# Binder substitutions at the surface of a 3D domain-containing protein

The target was a 3D domain-containing protein from Sulfuriroseicoccus oceanibius.

Target sequence: MPQYCDQTKEMKVRTTAYHAKEWDHKKYKTKSAAGTELKYGEVRSAAADWSRYPLGTKFKIDGLPFTYVVDDYGSALVGTNTIDLYKMSAKEMRWWGVRKVDIKILEWGDYEKSEEILKGRRKYRHCRQMHDALKKRLSSAADLPTDA

Starting minibinder sequence: QFNFAEHDGDIRRAYLRVMELIEAGADTASYEQLVAAYRRFEASRTEKDYEELVSLMARIEAALQ

This is the structural model for those sequences.
């Protein structure tokens, strides 16, 4: 396991919420940035800076029964530790609001897959920023835990 | 002694369903009560806290259906 996967698994995190907004009936997001369906059951989608929470990172929010998976991103999240929780409605989004919550990382995501996807999307500034940050992180950690 | 291992699946399924009802109803009072009861049970793992959690879930479910 790369050493960047050996991080503290419990932390307090600022969370926000989002949903697929429909301003004109024609723009209704149902797909994550990973190209998968947005999830709102026992497993729930979340958006984050993939340089900090790579694609596939699974976590629990203390006190909630759901397993969250990072499968999305957004430009406002880049450079922050904020995690944005997908909600099915504006009502549920507004009810959640902004909350600092304790989370437990169940599984860190796939840094290499995140890098590959972001590499192909560098024309978008937020993707370029995440890609640069992720490459720097991978470069800094690359060989230390695997030399054994 | 009380064997919670056989009940964990049932607790999880009930907690999931009741929390979905709370979210759909934006029921802050039930949310706070339920999270507190769940945390108490998870910390103590006592029969008393188990029974309080199950009873609370049943009451919230009945009220929000």
């Amino acid at each position: 396991m790369p050493q960047y996967c050996d991080q503290t698994k419990e932390m307090k995190v600022r969370t926000t919420a989002y949903h697929a907004k429909e301003w004109d009936h024609k723009k209704y997001k149902t797909k994550s940035a990973a190209g998968t369906e947005l999830k709102y059951g026992e497993v729930r989608s979340a958006a984050a800076d993939w340089s900090r929470y790579p694609l596939g990172t699974k976590f629990k929010i203390d006190g909630l029964p759901f397993t969250y998976v990072v499968d999305d991103y957004g430009s406002a999240l880049v450079g922050t530790n904020t995690i944005d929780l997908y909600k099915m409605s504006a009502k549920e989004m507004r009810w959640w609001g902004v909350r600092k919550v304790d989370i437990k990382i169940l599984e860190w995501g796939d840094y290499e897959k995140s890098e590959e996807i972001l590499k192909g999307r560098r024309k978008y500034r937020h993707c370029r920023q995440m890609h640069d940050a992720l490459k720097k992180r991978l470069s800094s950690a690359a060989d230390l835990p695997t030399d054994a | 002694q009380f064997n919670f291992a056989e009940h964990d699946g049932d607790i999880r399924r009930a907690y999931l369903r009741v929390m979905e009802l709370i979210e759909a109803g934006a029921d802050t009072a039930s949310y706070e009560q339920l999270v507190a009861a769940y945390r108490r049970f998870e910390a103590s793992r006592t029969e008393k806290d188990y029974e309080e959690l199950v009873s609370l879930m049943a009451r919230i479910e009945a009220a929000l259906q």

Every structure and outcome here was computed, and none was measured.

## Along the binder's first helix

The first mutant combined Arg12His, Tyr15His and Tyr31Phe, and was predicted to bind far worse than the starting design, which remained the incumbent. Originally, Arg12 formed a salt bridge with the target's Glu42, Tyr15 hydrogen-bonded to the target's Gly63 backbone, and Tyr31 lay against the target's Leu64 and Trp95. The mutant could not be placed reliably, so the fate of these contacts was unknown.

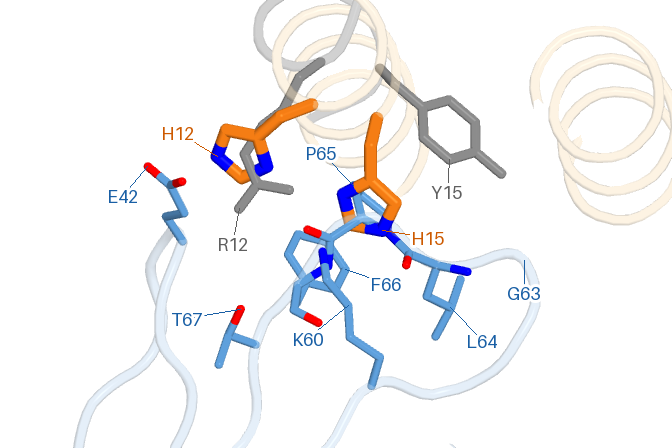
Tyr15His and Arg12His laid onto the earlier pose, with old side chains in gray, new ones in orange, and target residues including Glu42, Gly63 and Pro65 in blue. These views use one predicted model apiece and draw its polar contacts as dashes; some don't hold up in repeat predictions, and the text doesn't count them.

Arg12His with Glu20Arg and Glu32Gln was predicted to bind better, and this mutant became the incumbent. His12 gave up the salt bridge but rested on the target's Pro65, and no longer held a positive charge near the target's Lys60. Where Glu20 had only grazed the surface, Arg20 leaned on the target's Phe66, despite the like charge of the target's Arg44 nearby. Position 32 made no lasting contact either way. Added packing may have helped, but no single substitution could be credited.

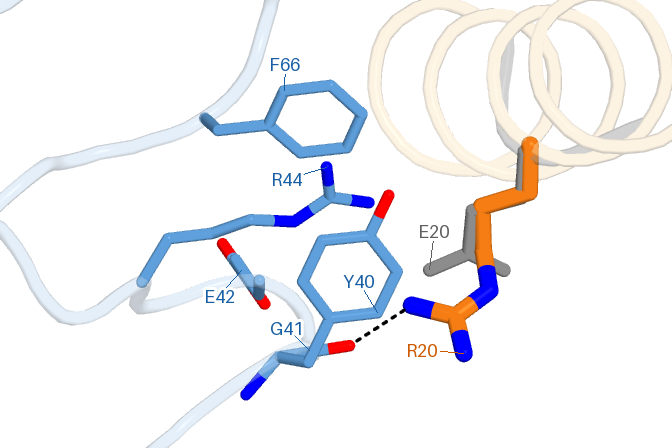
Glu20Arg beside the target's Gly41, Arg44 and Phe66.

Met19Phe, Arg20Ser and Glu23Met together made predicted binding much worse. Phe19 kept methionine's contacts with the target's Leu64, Pro65 and Phe66, and Ser20 hydrogen-bonded to the target's Arg44. Met23 lay against the target's Phe66, Glu92, Trp95 and Trp96, but could not reproduce glutamate's salt bridges to the target's Arg44 and Lys87. That lost charge pairing was a plausible cause, although contacts from the binder's His12, Ile22 and Ala24 also disappeared.

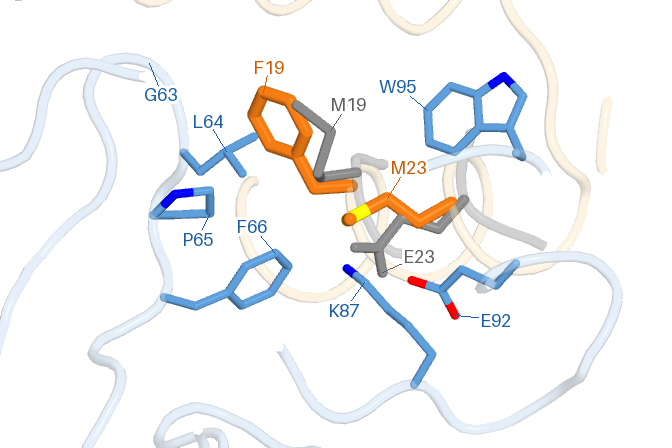
Glu23Met and Met19Phe with the target's Leu64, Phe66, Lys87 and Trp95.

A mutant carrying Ile22Leu, Ala24Met and Asp27Tyr was predicted to bind far worse. In the incumbent, Ile22 sat against the target's Trp95, the Ala24 backbone hydrogen-bonded to the target's Lys91, and Asp27 only brushed that tryptophan. Added bulk around the end of the helix may have been awkward, but no dependable pose emerged to show it.

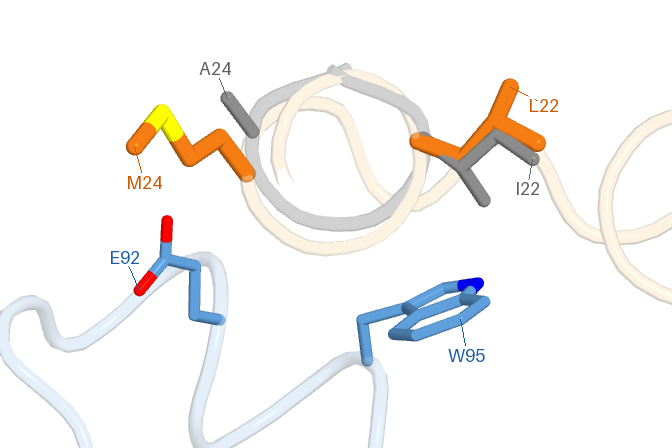
Ala24Met and Ile22Leu laid onto the earlier pose near the target's Glu92 and Trp95.

## Around the target's Leu64 and Phe66

Tyr31Phe alone was predicted to bind about as well as the incumbent and was not kept. Phenylalanine met the target's Leu64 and Trp95 just as tyrosine had. The ring apparently did the work on this nonpolar patch, with little contribution from the hydroxyl.

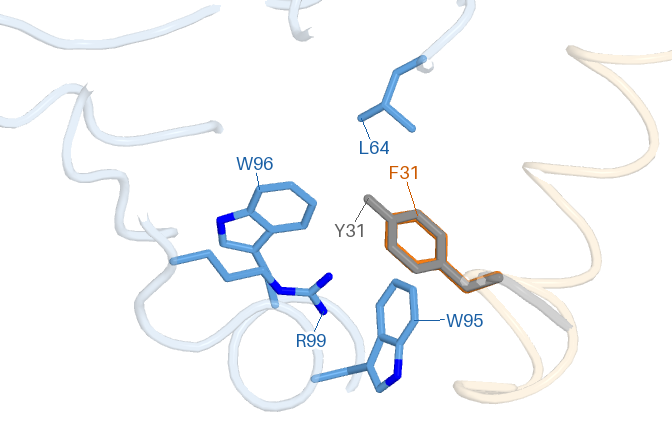
Tyr31Phe among the target's Leu64, Trp95, Trp96 and Arg99.

With Leu16Arg, Arg20Leu and Thr28Pro, predicted binding became much worse. Leu16 had covered the target's Glu42, Pro65 and Phe66, Arg20 had touched the same phenylalanine, and Thr28 had hydrogen-bonded to the target's Trp95. The mutant's placement was uncertain. A charge on a largely nonpolar patch could have hurt, as could proline's lack of a hydrogen-bonding side chain.

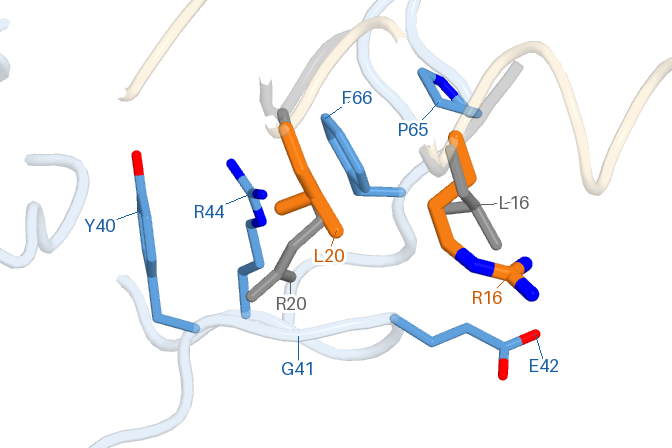
Leu16Arg and Arg20Leu near the target's Glu42, Arg44, Pro65 and Phe66.

The single substitution Val35Arg was predicted to bind far worse. Valine had scarcely reached the target's Gly63, whereas arginine lay against the target's Gly63 and Leu64 and hydrogen-bonded to its Asp62 backbone. These added contacts did not explain the result. One possibility was that stripping water from a charged group cost more than the contacts returned.

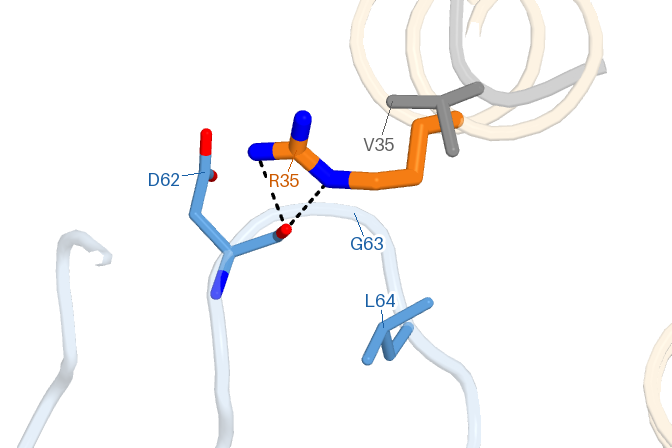
Val35Arg beside the target's Asp62, Gly63 and Leu64.

Leu16Pro also gave a mutant predicted to bind much worse. Proline kept contact with the target's Phe66 but lost its Glu42 and Pro65, and the binder's Met19 came away from the target's Leu64 and Pro65. Proline is short and lacks the backbone NH that a helix uses for hydrogen bonding, so it probably both thinned the packing and distorted the helix.

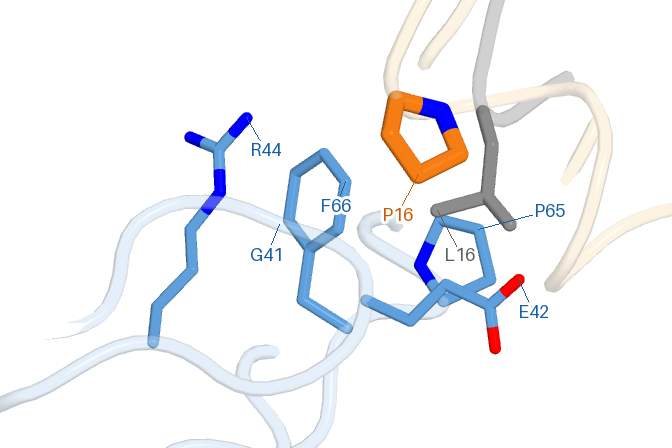
Leu16Pro with the target's Glu42, Pro65 and Phe66.

## The target's Trp95 and its surroundings

Thr28Glu, Tyr31Phe and Met57Phe produced a mutant predicted to bind better, and all three passed into the new incumbent. Glu28 preserved threonine's hydrogen bond to the target's Trp95 and added a salt bridge to the target's Arg99. Phe31 kept tyrosine's contacts, while position 57, in the third helix, had no steady contact before or after. Elsewhere, the binder's Arg20, Glu23 and Ala26 gained packing. Since Tyr31Phe alone had made little difference, the new charge pair was the likeliest explanation, although Thr28Glu was not isolated.

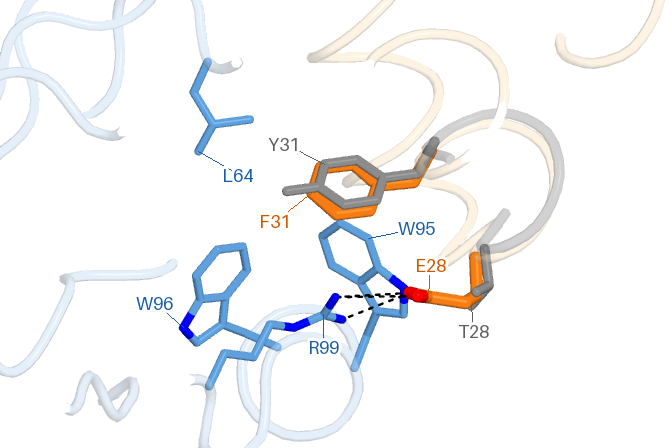
Tyr31Phe and Thr28Glu with the target's Leu64, Trp95 and Arg99.

Gly25His left predicted binding essentially unchanged, and the incumbent stayed. Both residues only skimmed the target's Lys91, as might be expected at the edge of an interface. The binder's Ala24 lost its backbone hydrogen bond to that lysine, which suggested that the bond was dispensable.

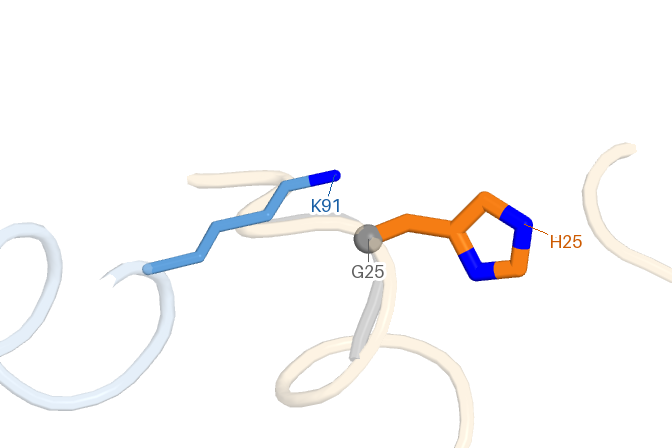
Gly25His next to the target's Lys91.

The combination of Ala24Arg, Gln32Arg and Arg39Leu was predicted to bind far worse. Leucine could not replace the salt bridge from Arg39 to the target's Asp62. The new arginines also occupied positions that had been near the target's Lys91 and Arg99, inviting repulsion. With no trustworthy model of the complex, both explanations remained conjecture.

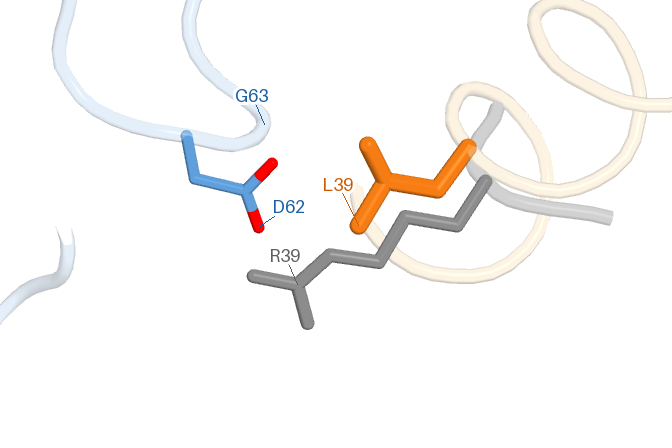
Arg39Leu laid onto the earlier pose beside the target's Asp62 and Gly63.

Predicted binding was much worse for Tyr15Phe with Leu16Tyr and Phe31Met. The binder adopted a different pose. Position 15 left the target's Gly63 and Pro65 for its Trp95, Trp96 and Arg99. Position 16 moved from the target's Glu42, Pro65 and Phe66 to its Gly63, Leu64 and Trp96, and Met31 met the target's Lys91 instead of its Leu64 and Trp95. Removing a hydrogen-bonding hydroxyl while reshaping the nonpolar face may have undermined the original fit.

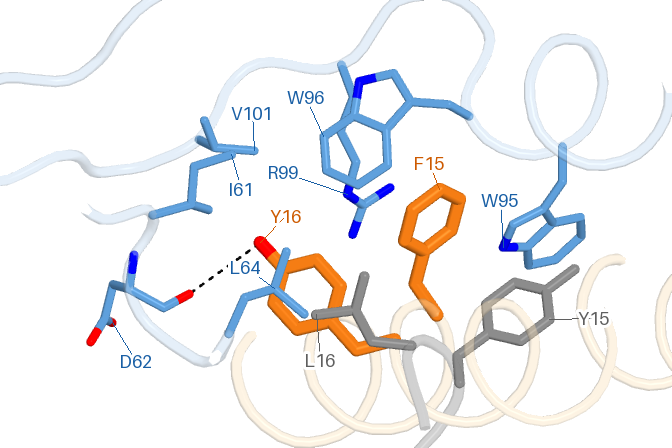
Leu16Tyr and Tyr15Phe, with the old binder laid onto the new pose, near the target's Leu64, Trp95, Trp96 and Arg99.

Ile22Phe, Gly25Ala and Phe31Met were together predicted to bind far worse. Ile22 and Phe31 had both pressed against the target's Trp95, while Gly25 was peripheral. Enlarging one partner of the tryptophan and making the other flexible might have spoiled the fit, but the binder's position was too uncertain to tell.

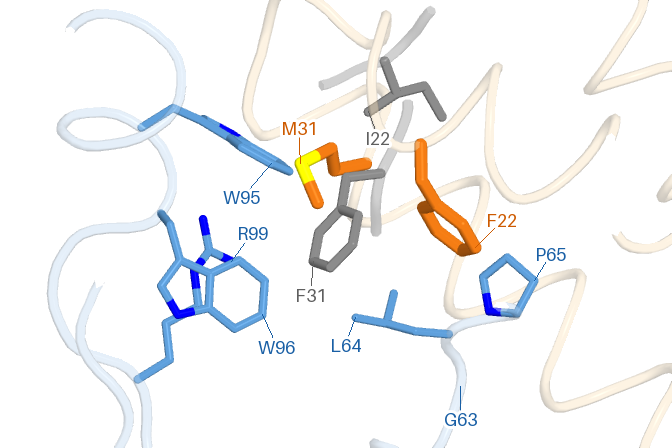
Phe31Met and Ile22Phe laid onto the earlier pose around the target's Leu64, Trp95 and Trp96.

## Polar contacts around the nonpolar patch

Tyr15His on its own was predicted to bind better and became the incumbent. Like tyrosine, histidine hydrogen-bonded to the target's Gly63 backbone and touched its Pro65, but its other packing shifted from the target's Gly63 to Leu64. The binder's Phe31 also gained the target's Trp96 and Arg99, so the smaller ring may have allowed closer seating. All three substitutions of the first mutant were now present, showing how much their predicted effect depended on the surrounding sequence.

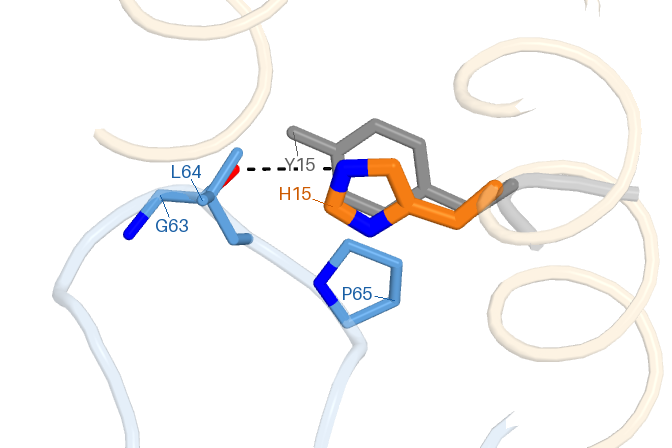
Tyr15His against the target's Gly63, Leu64 and Pro65.

The mutant with Ile22Leu, Glu23Lys and Phe31Ile was predicted to bind much worse. No reliable pose was found. Lysine put a positive charge where glutamate had paired with the target's Arg44 and Lys87, making repulsion a reasonable suspicion. The other substitutions reshaped side chains that had touched the target's Trp95 and could also have contributed.

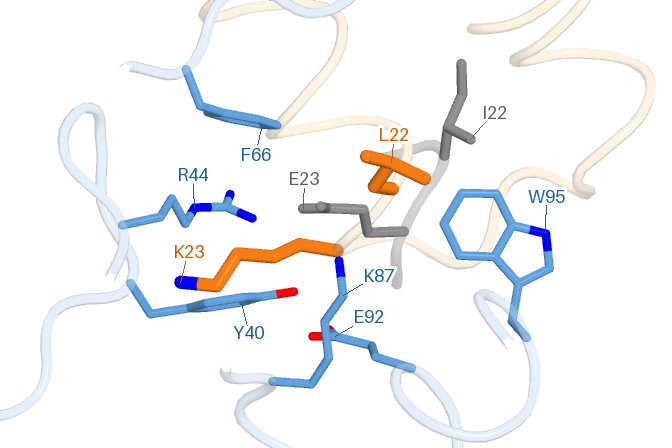
Glu23Lys and Ile22Leu laid onto the earlier pose near the target's Arg44, Lys87 and Trp95.

For Leu16Asp, Met19Phe and Arg39Glu, the prediction was far worse binding. Leu16 had touched the target's Glu42 and Arg39 had paired with its Asp62, so the new acids would have faced like charges. Phe19 also put a rigid ring where methionine had covered the target's Leu64, Pro65 and Phe66. Any of these could have mattered, as the mutant had no well-defined placement.

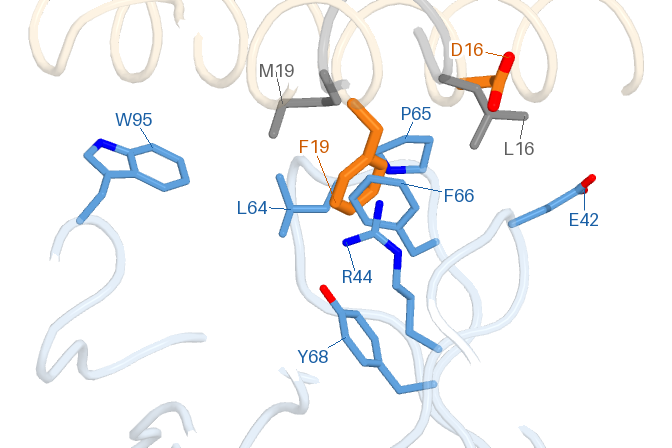
Met19Phe and Leu16Asp laid onto the earlier pose by the target's Glu42, Leu64, Pro65 and Phe66.

Glu28Gln alone was predicted to bind much worse. Glutamate had hydrogen-bonded to the target's Trp95 and paired with its Arg99, while the glutamine mutant could not be positioned with confidence. Because the side chains are similar in size, the lost charge probably mattered. That was an incomplete explanation, however, since earlier designs had held their pose with uncharged threonine here.

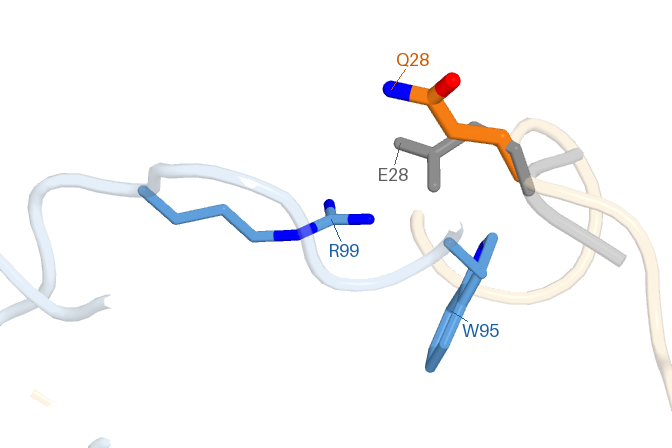
Glu28Gln laid onto the earlier pose beside the target's Trp95 and Arg99.

Glu23Tyr led to far worse predicted binding. Tyrosine retained the packing against the target's Phe66, Glu92 and Trp95, but offered only a hydrogen bond to the target's Lys87 in place of the salt bridges to its Arg44 and Lys87. The binder's His12 also lost contact with the target's Glu42. Together with the methionine and lysine mutants, this pointed to a need for negative charge at position 23.

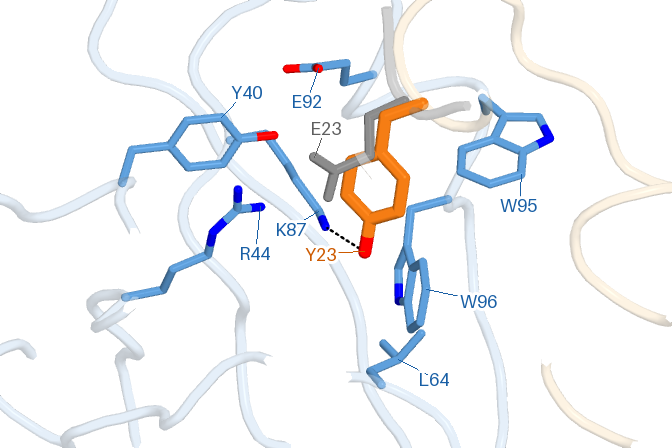
Glu23Tyr among the target's Arg44, Lys87, Glu92 and Trp95.

The Ala24His mutant was predicted to bind far worse. Alanine's hydrogen bond to the target's Lys91 came from its backbone, which histidine shares, and no credible pose showed what had changed. The contacts therefore left the result unexplained, though crowding would be consistent with the mutants that carried methionine or arginine here.

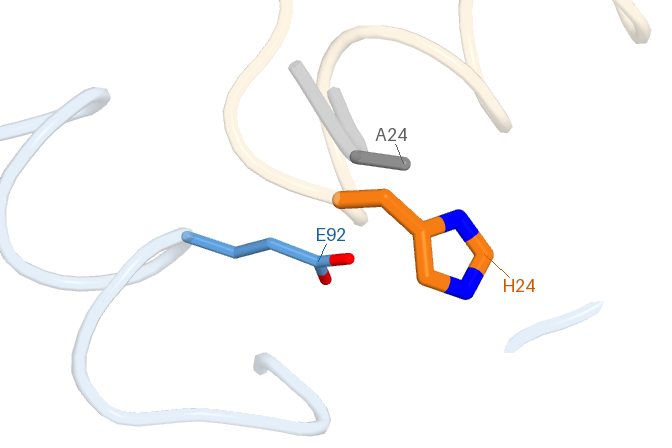
Ala24His laid onto the earlier pose near the target's Glu92.

## The interface as a whole

The best design was the incumbent carrying Arg12His, Tyr15His, Glu20Arg, Thr28Glu, Tyr31Phe, Glu32Gln and Met57Phe. It was predicted to bind far better than the starting design, and its interface was modelled with confidence.

Final sequence: QFNFAEHDGDIHRAHLRVMRLIEAGADEASFQQLVAAYRRFEASRTEKDYEELVSLFARIEAALQ

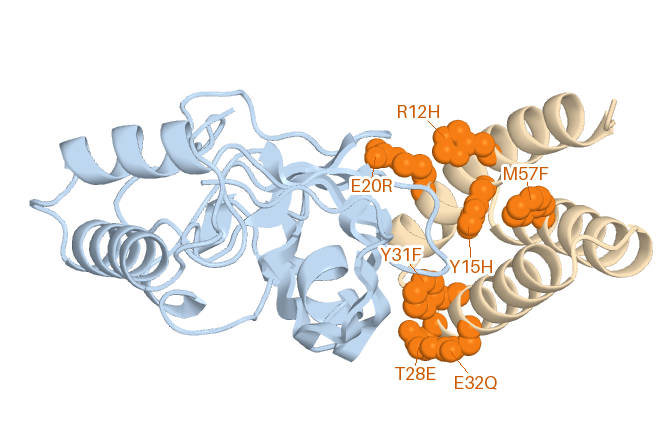
The whole final complex, with the target in pale blue, the binder in pale orange and side chains that differ from the start as orange spheres.

The predictions favored a nonpolar core, with the binder's Leu16 and Met19 over the target's Leu64–Phe66 stretch, and Ile22 and an aromatic residue at position 31 against the target's Trp95. Tyrosine and phenylalanine served about equally at 31. At binder position 15, a compact hydrogen-bonding ring suited the target's Gly63 backbone in the later sequence. His12 and Arg20 were accommodated, though their separate contributions were unresolved.

Around this core, the predictions favored complementary charges: Glu23 facing the target's Arg44 and Lys87, and Glu28 facing its Arg99. Arg39 facing the target's Asp62 fitted the same pattern, but was only ever changed alongside other residues.

Single substitutions argued against proline at binder position 16, tyrosine at 23, histidine at 24, glutamine at 28 and arginine at 35. More tentatively, the predictions favored keeping position 24 small, keeping charges out of position 16, and preserving the salt bridges even when a replacement offered more packing.